Substitutions in a minibinder against YloU

The target is the putative alkaline shock family protein YloU from Nonomuraea.

Target sequence: MTLPAHGVLIPAQRIPAEQRGRTRIEDRVVSSIALQAANEVEQVREVLHRRSPAARVDGDLTTIRVDVALDYPAPVRTIASEIRNHVARRVLELTGLEVAQVDVRVTSLEVRS

Starting binder sequence: MSEEEMERELRRLMRRGKRLVRKGDYKEAAKVFQQVMELNEQALGLPPGEEYKFDEKAELELQ

Structure prediction before any mutation:
């Protein structure tokens, strides 16, 4: 057993205020769900997530932005609609949060190599 | 235009657009990405779509 053995004195409580609207933890959780859901759409080649959180939770409403690369040629509007619907449904199912908006950016069309 | 010619032209346009973005020439990059979307729609046999929205970094964007 290699558990930490050091005792813990009473720390100063650094409790984030759960009452300050939505927390960054919820943003990160919803973002992970949204990015995974976007990646589940078959025609999506890649979901990009290096720049900012995909989701922002404000009260009971969530806004989501996802960036994707698609395989050329692609029915971009149809695929974007499928992404929006799937992401919103997944977030609602897993968190109970209503999604006010899902913005989809197609950042690249990629030719197969 | 053949499928292979369209793919070659798409690669050329994507390279040019990315180069323009790196240089910060977002207005020209947006014009190039508009051409990318037009070529994509031609390859699918779709009617011309609505004008595509591009942000300040000239990324392809849907509303």
């Amino acid at each position: 057993m290699t558990l930490p053995a050091h005792g813990v004195l009473i720390p100063a409580q650094r409790i984030p205020a759960e009452q300050r609207g939505r927390t960054r933890i919820e943003d990160r959780v919803v973002s992970s769900i949204a990015l995974q859901a976007a990646n589940e759409v078959e025609q999506v080649r890649e979901v990009l997530h290096r720049r900012s959180p995909a989701a922002r939770v404000d009260g009971d409403l969530t806004t989501i932005r996802v960036d994707v690369a698609l395989d050329y040629p692609a029915p971009v509007r149809t695929i974007a609609s499928e992404i929006r619907n799937h992401v919103a449904r997944r977030v609602l199912e897993l968190t109970g949060l209503e999604v006010a908006q899902v913005d989809v950016r197609v950042t690249s069309l990629e030719v197969r190599s | 235009m053949s499928e292979e010619e369209m793919e070659r032209e798409l690669r050329r346009l994507m390279r040019r657009g990315k180069r323009l973005v790196r240089k910060g020439d977002y207005k020209e990059a947006a014009k190039v990405f508009q051409q990318v979307m037009e070529l994509n729609e031609q390859a699918l046999g779709l009617p011309p779509g609505e004008e595509y929205k591009f942000d300040e970094k000239a990324e392809l964007e849907l509303q």

Every structure and binding effect described here is inferred by computation, and none is measured.

What does L10F/L44V, one substitution in each binder helix, do to the starting design?

Result: Predicted binding is greatly improved. Binder L10 meets only target Y72, whereas the larger F10 ring also reaches L109 and V111. V44 keeps leucine's contacts with target P73, A74 and P75. Binder L46 and Y52 settle against target P75 and R77 respectively, while binder E61 leaves target R105. Fuller hydrophobic coverage may explain the gain, though neither substitution is tested alone. This becomes the working design.

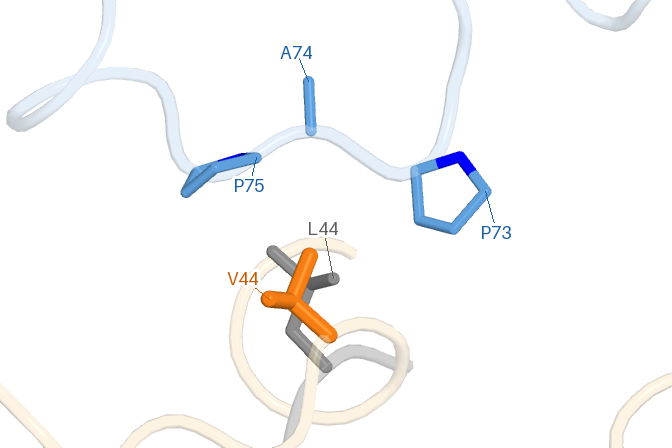
L44V beside target P73, A74 and P75, with the old side chain gray, the new one orange and target residues blue. Only one of the repeated predictions is pictured each time, with dashes for its possible hydrogen bonds; some don't hold up in repeat predictions, and the text doesn't count them.

How does P48E, in the binder's loop, fare?

Result: Predicted binding is sharply reduced. P48 has no stable partner, and glutamate only grazes target R77. Binder E50 loses its backbone hydrogen bond to R77, and binder E59 its salt bridge to target R105. Proline's rigidity may help hold the loop in place, and P48 stays.

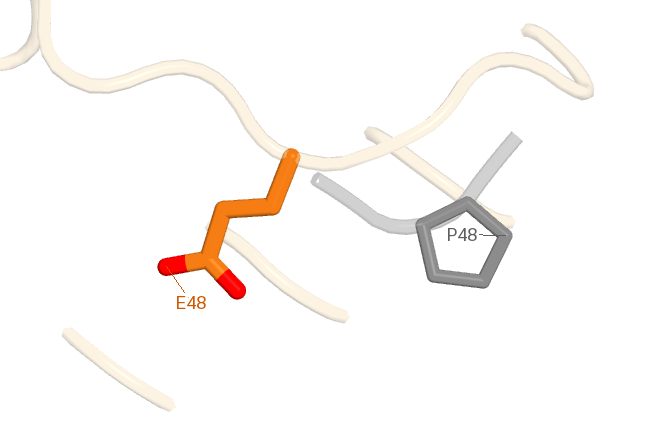
P48E, with the old binder overlaid on the new pose and no target residue near enough to draw.

What follows from R11E/M37Y?

Result: Predicted binding is much reduced, and the pair is dropped. In the working design, R11 lies against target V111, and M37 against target V76 and L109. The variant cannot be placed reliably, so its contacts are unknown. The charge reversal in the first helix or the stiff ring replacing methionine in the second could be responsible.

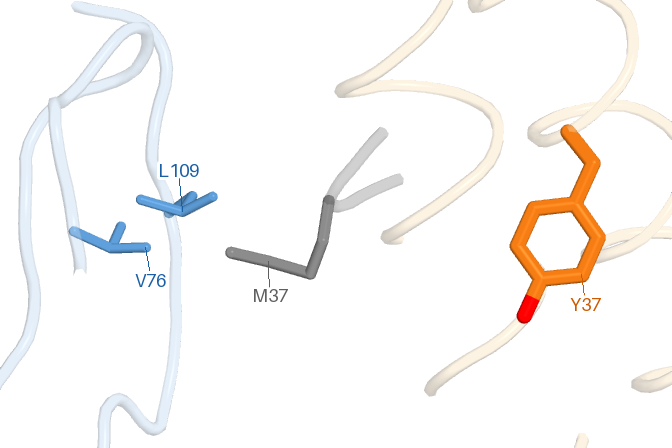
M37Y overlaid on the earlier pose, near target V76 and L109.

Where does V44G/Y52F lead?

Result: It leaves predicted binding greatly reduced, with no dependable model of the complex. Glycine removes the side chain covering target P73, A74 and P75 and may loosen the binder's helix. Phenylalanine removes the hydroxyl from a ring that rests on target R77. Their effects cannot be separated, and neither is kept.

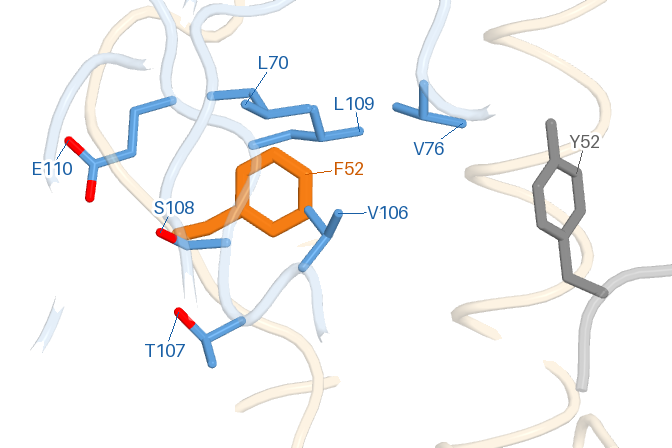
Y52F overlaid on the earlier pose, with target residues including L70, V76, V106 and L109.

What about E61V, near the binder's C terminus?

Result: Predicted binding is improved. E61 has no lasting contact in the working design, but valine leans on target R105. Valine also favors an extended backbone, which may suit a segment whose neighboring residues pair with a target strand. Binder K18 gains a salt bridge to target E110, while binder L62 slips off target V106. E61V joins the working design.

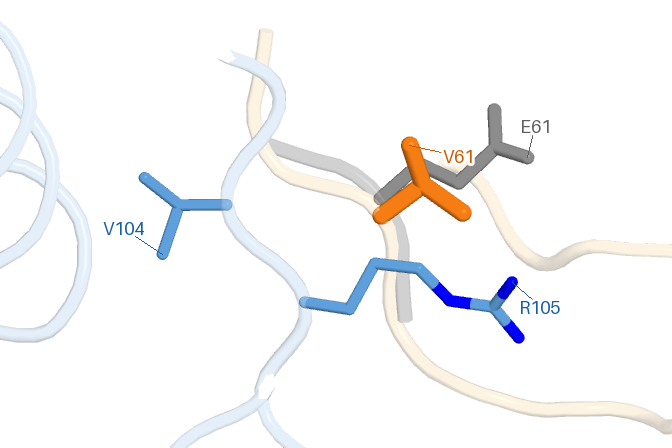
E61V beside target V104 and R105.

How does the design respond to A43V/E51A?

Result: Predicted binding is essentially unchanged. In the second helix, A43 touches target Y72 and P73, while valine touches only P73. Loop position 51 merely brushes target R77 as either residue, suggesting that its charge matters little. Binder L46 and Y52 lose contact with target P75 and V76 respectively, at no evident net cost. The pair is not adopted.

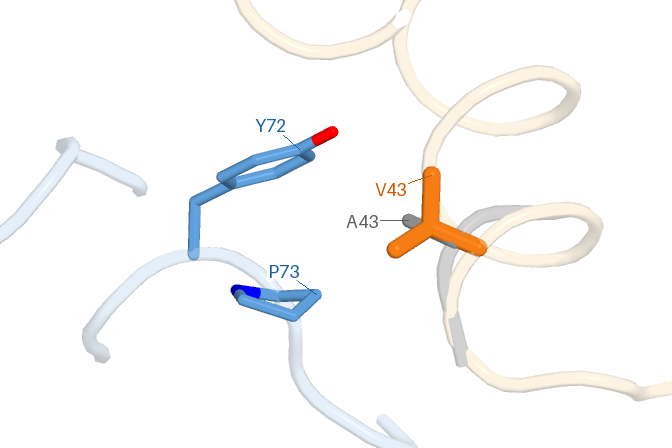
A43V beside target Y72 and P73.

What happens with N40L, in the second helix?

Result: Predicted binding is strongly reduced. Binder N40 fits against target Y72 and L109 and hydrogen bonds to the backbone of A74. Leucine is similar in size but cannot make that bond, and the variant finds no convincing placement. The likely lesson is that this largely hydrophobic patch still needs a polar partner. N40 stays.

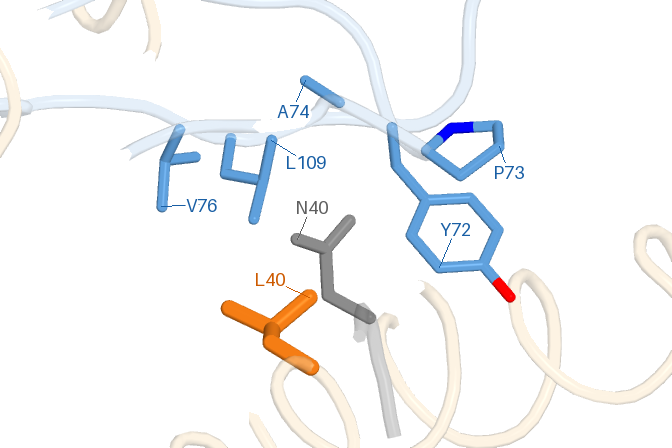
N40L overlaid on the earlier pose, among target Y72, P73, A74, V76 and L109.

What does E41M/Y52A bring?

Result: The pair greatly reduces predicted binding and is set aside. Binder E41 forms a salt bridge with target R77, and binder Y52 covers target V76 and R77. Methionine lacks the charge and alanine the ring, so R77 plausibly loses both kinds of support, although the new complex is too uncertain to confirm it.

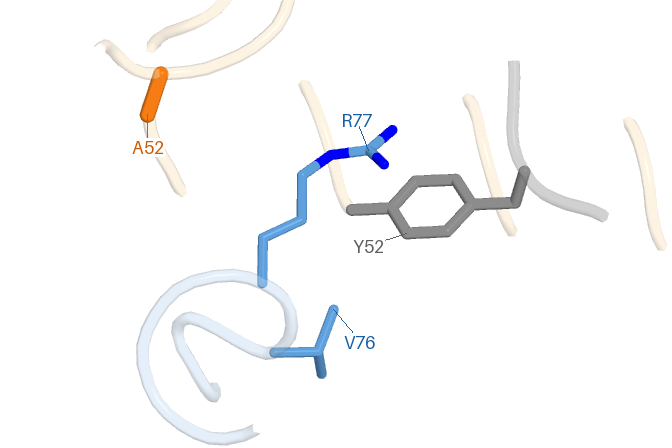
Y52A overlaid on the earlier pose, near target V76 and R77.

How does F10Y/K18I, in the first helix, turn out?

Result: Predicted binding is much reduced. The binder shifts, and neither new residue holds a stable contact. Gone are the packing of F10 on target Y72, L109 and V111, the salt bridge from K18 to target E110, and the contact of binder V44 with target P75. Burying a hydroxyl may be costly, but so may losing the charge. Both substitutions are discarded.

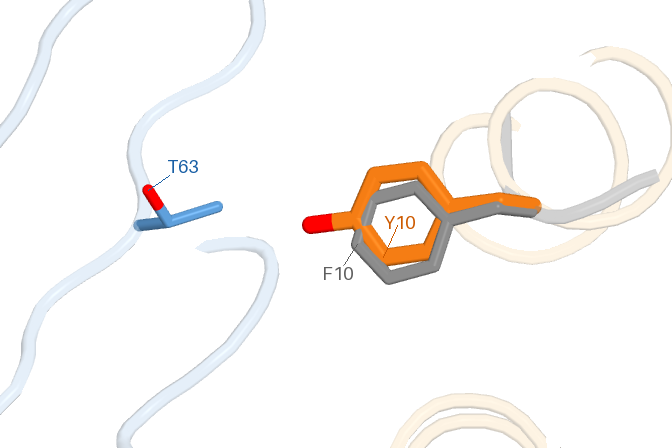
F10Y with target T63, the old binder overlaid on the new pose.

What is the effect of E7I?

Result: This round leaves predicted binding about the same. In the first helix, E7 lies against target Y72 and V111, and isoleucine retains only V111. The negative charge therefore seems dispensable, but a hydrophobic replacement offers no clear gain. The working design keeps E7.

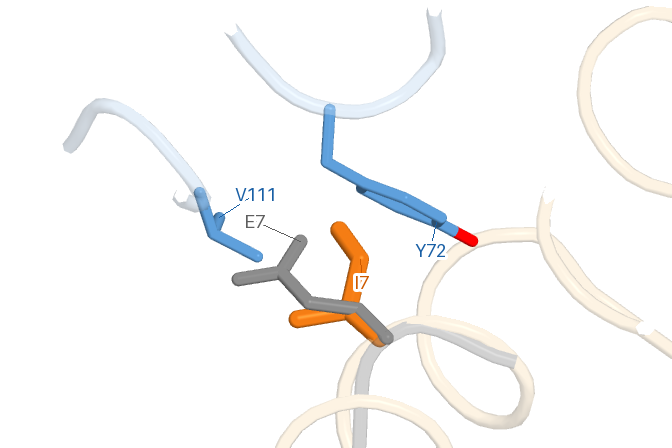
E7I beside target Y72 and V111.

What comes of F10H/V61L?

Result: Predicted binding is severely reduced, and no trustworthy arrangement emerges. Histidine offers a smaller, more polar ring to target Y72, L109 and V111. Leucine replaces the valine on target R105 with a residue less inclined to form a strand. Either could contribute, and neither is carried forward.

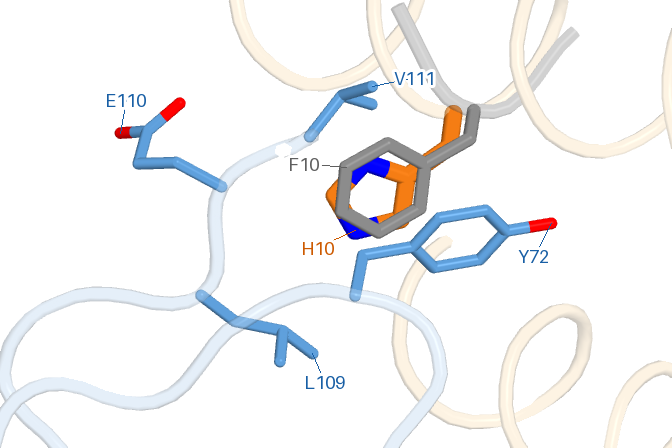
F10H overlaid on the earlier pose, near target Y72, L109, E110 and V111.

And how does E7K/A43I compare with the working design?

Result: Predicted binding is greatly reduced. K7 gives up glutamate's contacts with target Y72 and V111, I43 keeps target P73 but loses Y72, and binder N40 parts from target L109. The earlier V43 also loses Y72 with little net effect, so that loss alone is a poor explanation. Isoleucine's extra bulk or lysine's charge may matter. The pair is dropped.

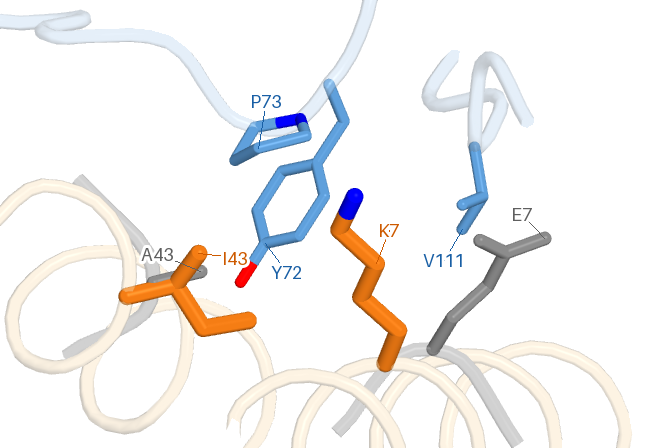
E7K/A43I with target Y72, P73 and V111.

What does G17K/L39Y do?

Result: Predicted binding is improved. Neither original residue has a consistent target contact. Now K17, in the first helix, hydrogen bonds to the backbone of target T107, while Y39, in the second, skims target Y72. Binder M14 gains contact with target S108, and binder F33 with target V106 and T107. The new bond and a helix steadied by replacing glycine are plausible causes, but the credit belongs to the pair. Both enter the working design.

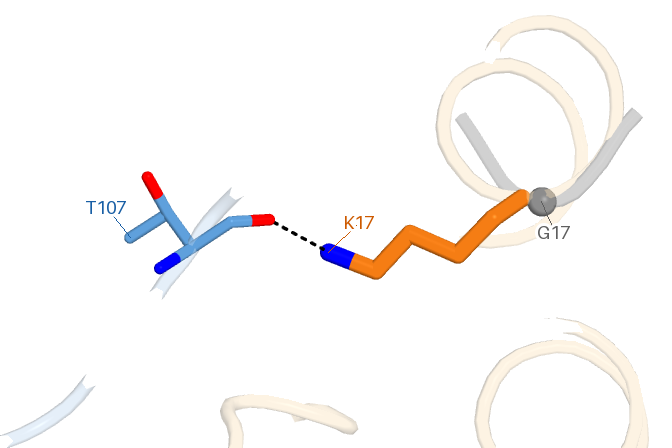
G17K near target T107, the old binder overlaid on the new pose.

Where does N40I/E50D take the design?

Result: Predicted binding is sharply reduced. I40 still meets target Y72 and L109 but loses the hydrogen bond to A74, whereas D50 preserves the backbone bond to target R77. Binder M14, K17 and F33 lose their respective contacts with target S108, T107 and V106, and new packing by binder E7 and L62 evidently does not compensate. Together with N40L, this points to the value of asparagine's amide. Neither substitution is kept.

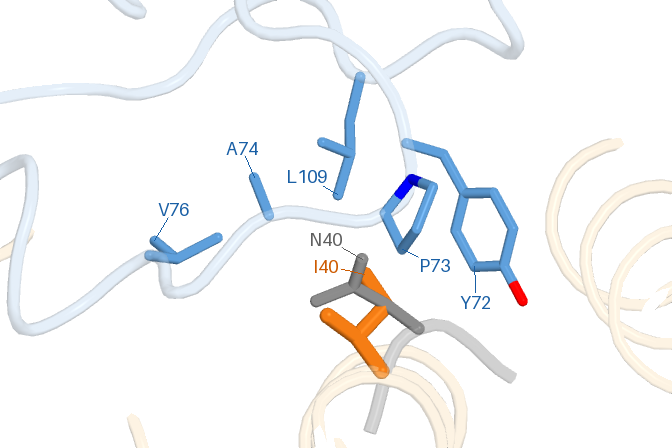
N40I among target Y72, P73, A74, V76 and L109.

How does G49D/E59F, in the loop, play out?

Result: The round ends with predicted binding much reduced. Position 49 has no regular partner before or after. F59 stays against target T107 but forfeits glutamate's salt bridges to target R50 and R65, which may outweigh any relief of repulsion from target D67. Binder D55 also loses target R65, and binder L62 loses target R84 and V106. Replacing the flexible glycine could contribute too. The working design stands.

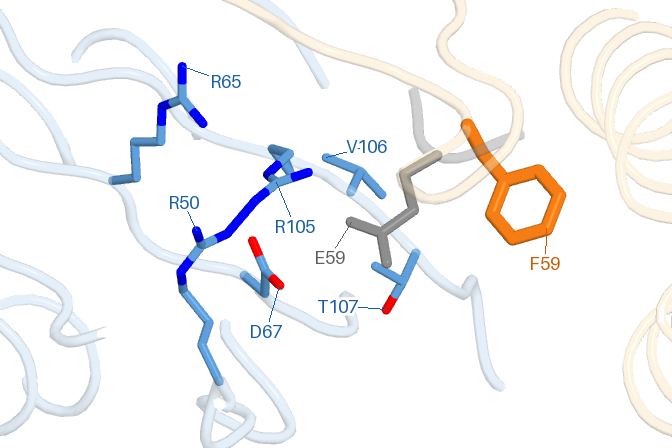
E59F with target R50, R65, D67, R105, V106 and T107.

What happens with R11I/V61R?

Result: Predicted binding is strongly reduced. I11 maintains the contact with target V111, but R61 only brushes target D103, V104 and R105, where valine sits firmly on R105. Binder D55 and E59 both lose salt bridges to target R65, although binder Y52 regains target V76. Positive charge may be unwelcome on this arginine-rich face, but V61R is not tested alone. The pair is not retained.

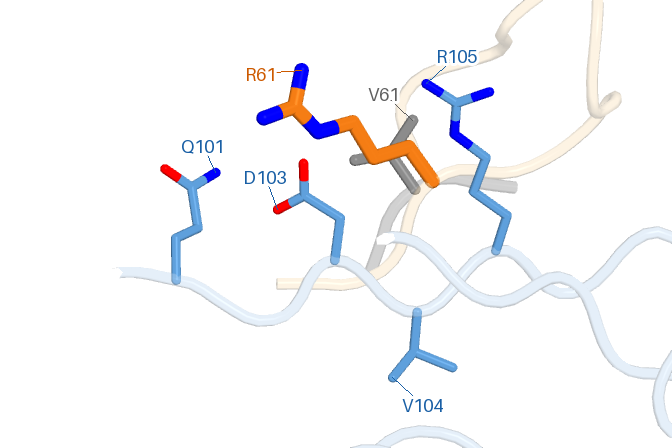
V61R near target Q101, D103, V104 and R105.

The best design overall carries L10F/G17K/L39Y/L44V/E61V, and its predicted binding is greatly improved over the start, with a confidently modelled interface.

Final sequence: MSEEEMEREFRRLMRRKKRLVRKGDYKEAAKVFQQVMEYNEQAVGLPPGEEYKFDEKAELVLQ

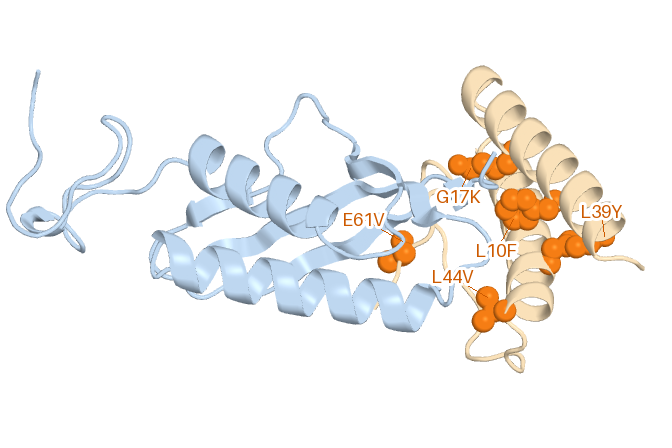
The whole final complex, with the target pale blue, the binder pale orange and side chains that differ from the start as orange spheres.

What, then, does this target want? On the binder's helices, the predictions favor hydrophobic side chains: phenylalanine at 10 against target Y72, L109 and V111, methionine at 37 against target V76 and L109, and valine at 44 over target P73 to P75. They also favor polar partners for the target's backbone, above all binder N40 for target A74, and binder K17, introduced together with Y39, for target T107.

Along the binder's tail, the predictions favor L60 and L62 pairing their backbones with target V106 and V104, with valine between them on target R105. Binder D55 and E59 supply negative charge for the target's R50, R65 and R105 cluster, while P48 appears to support the loop that brings binder E50 and Y52 to target R77.

The clearest things to avoid are a hydrophobic replacement for binder N40 and glutamate in place of P48. More tentatively, because the evidence comes from paired substitutions, the predictions disfavor polar rings at binder position 10, stripping the side chains at 44 or 52, removing the acid at 59, and placing a positive charge at 61.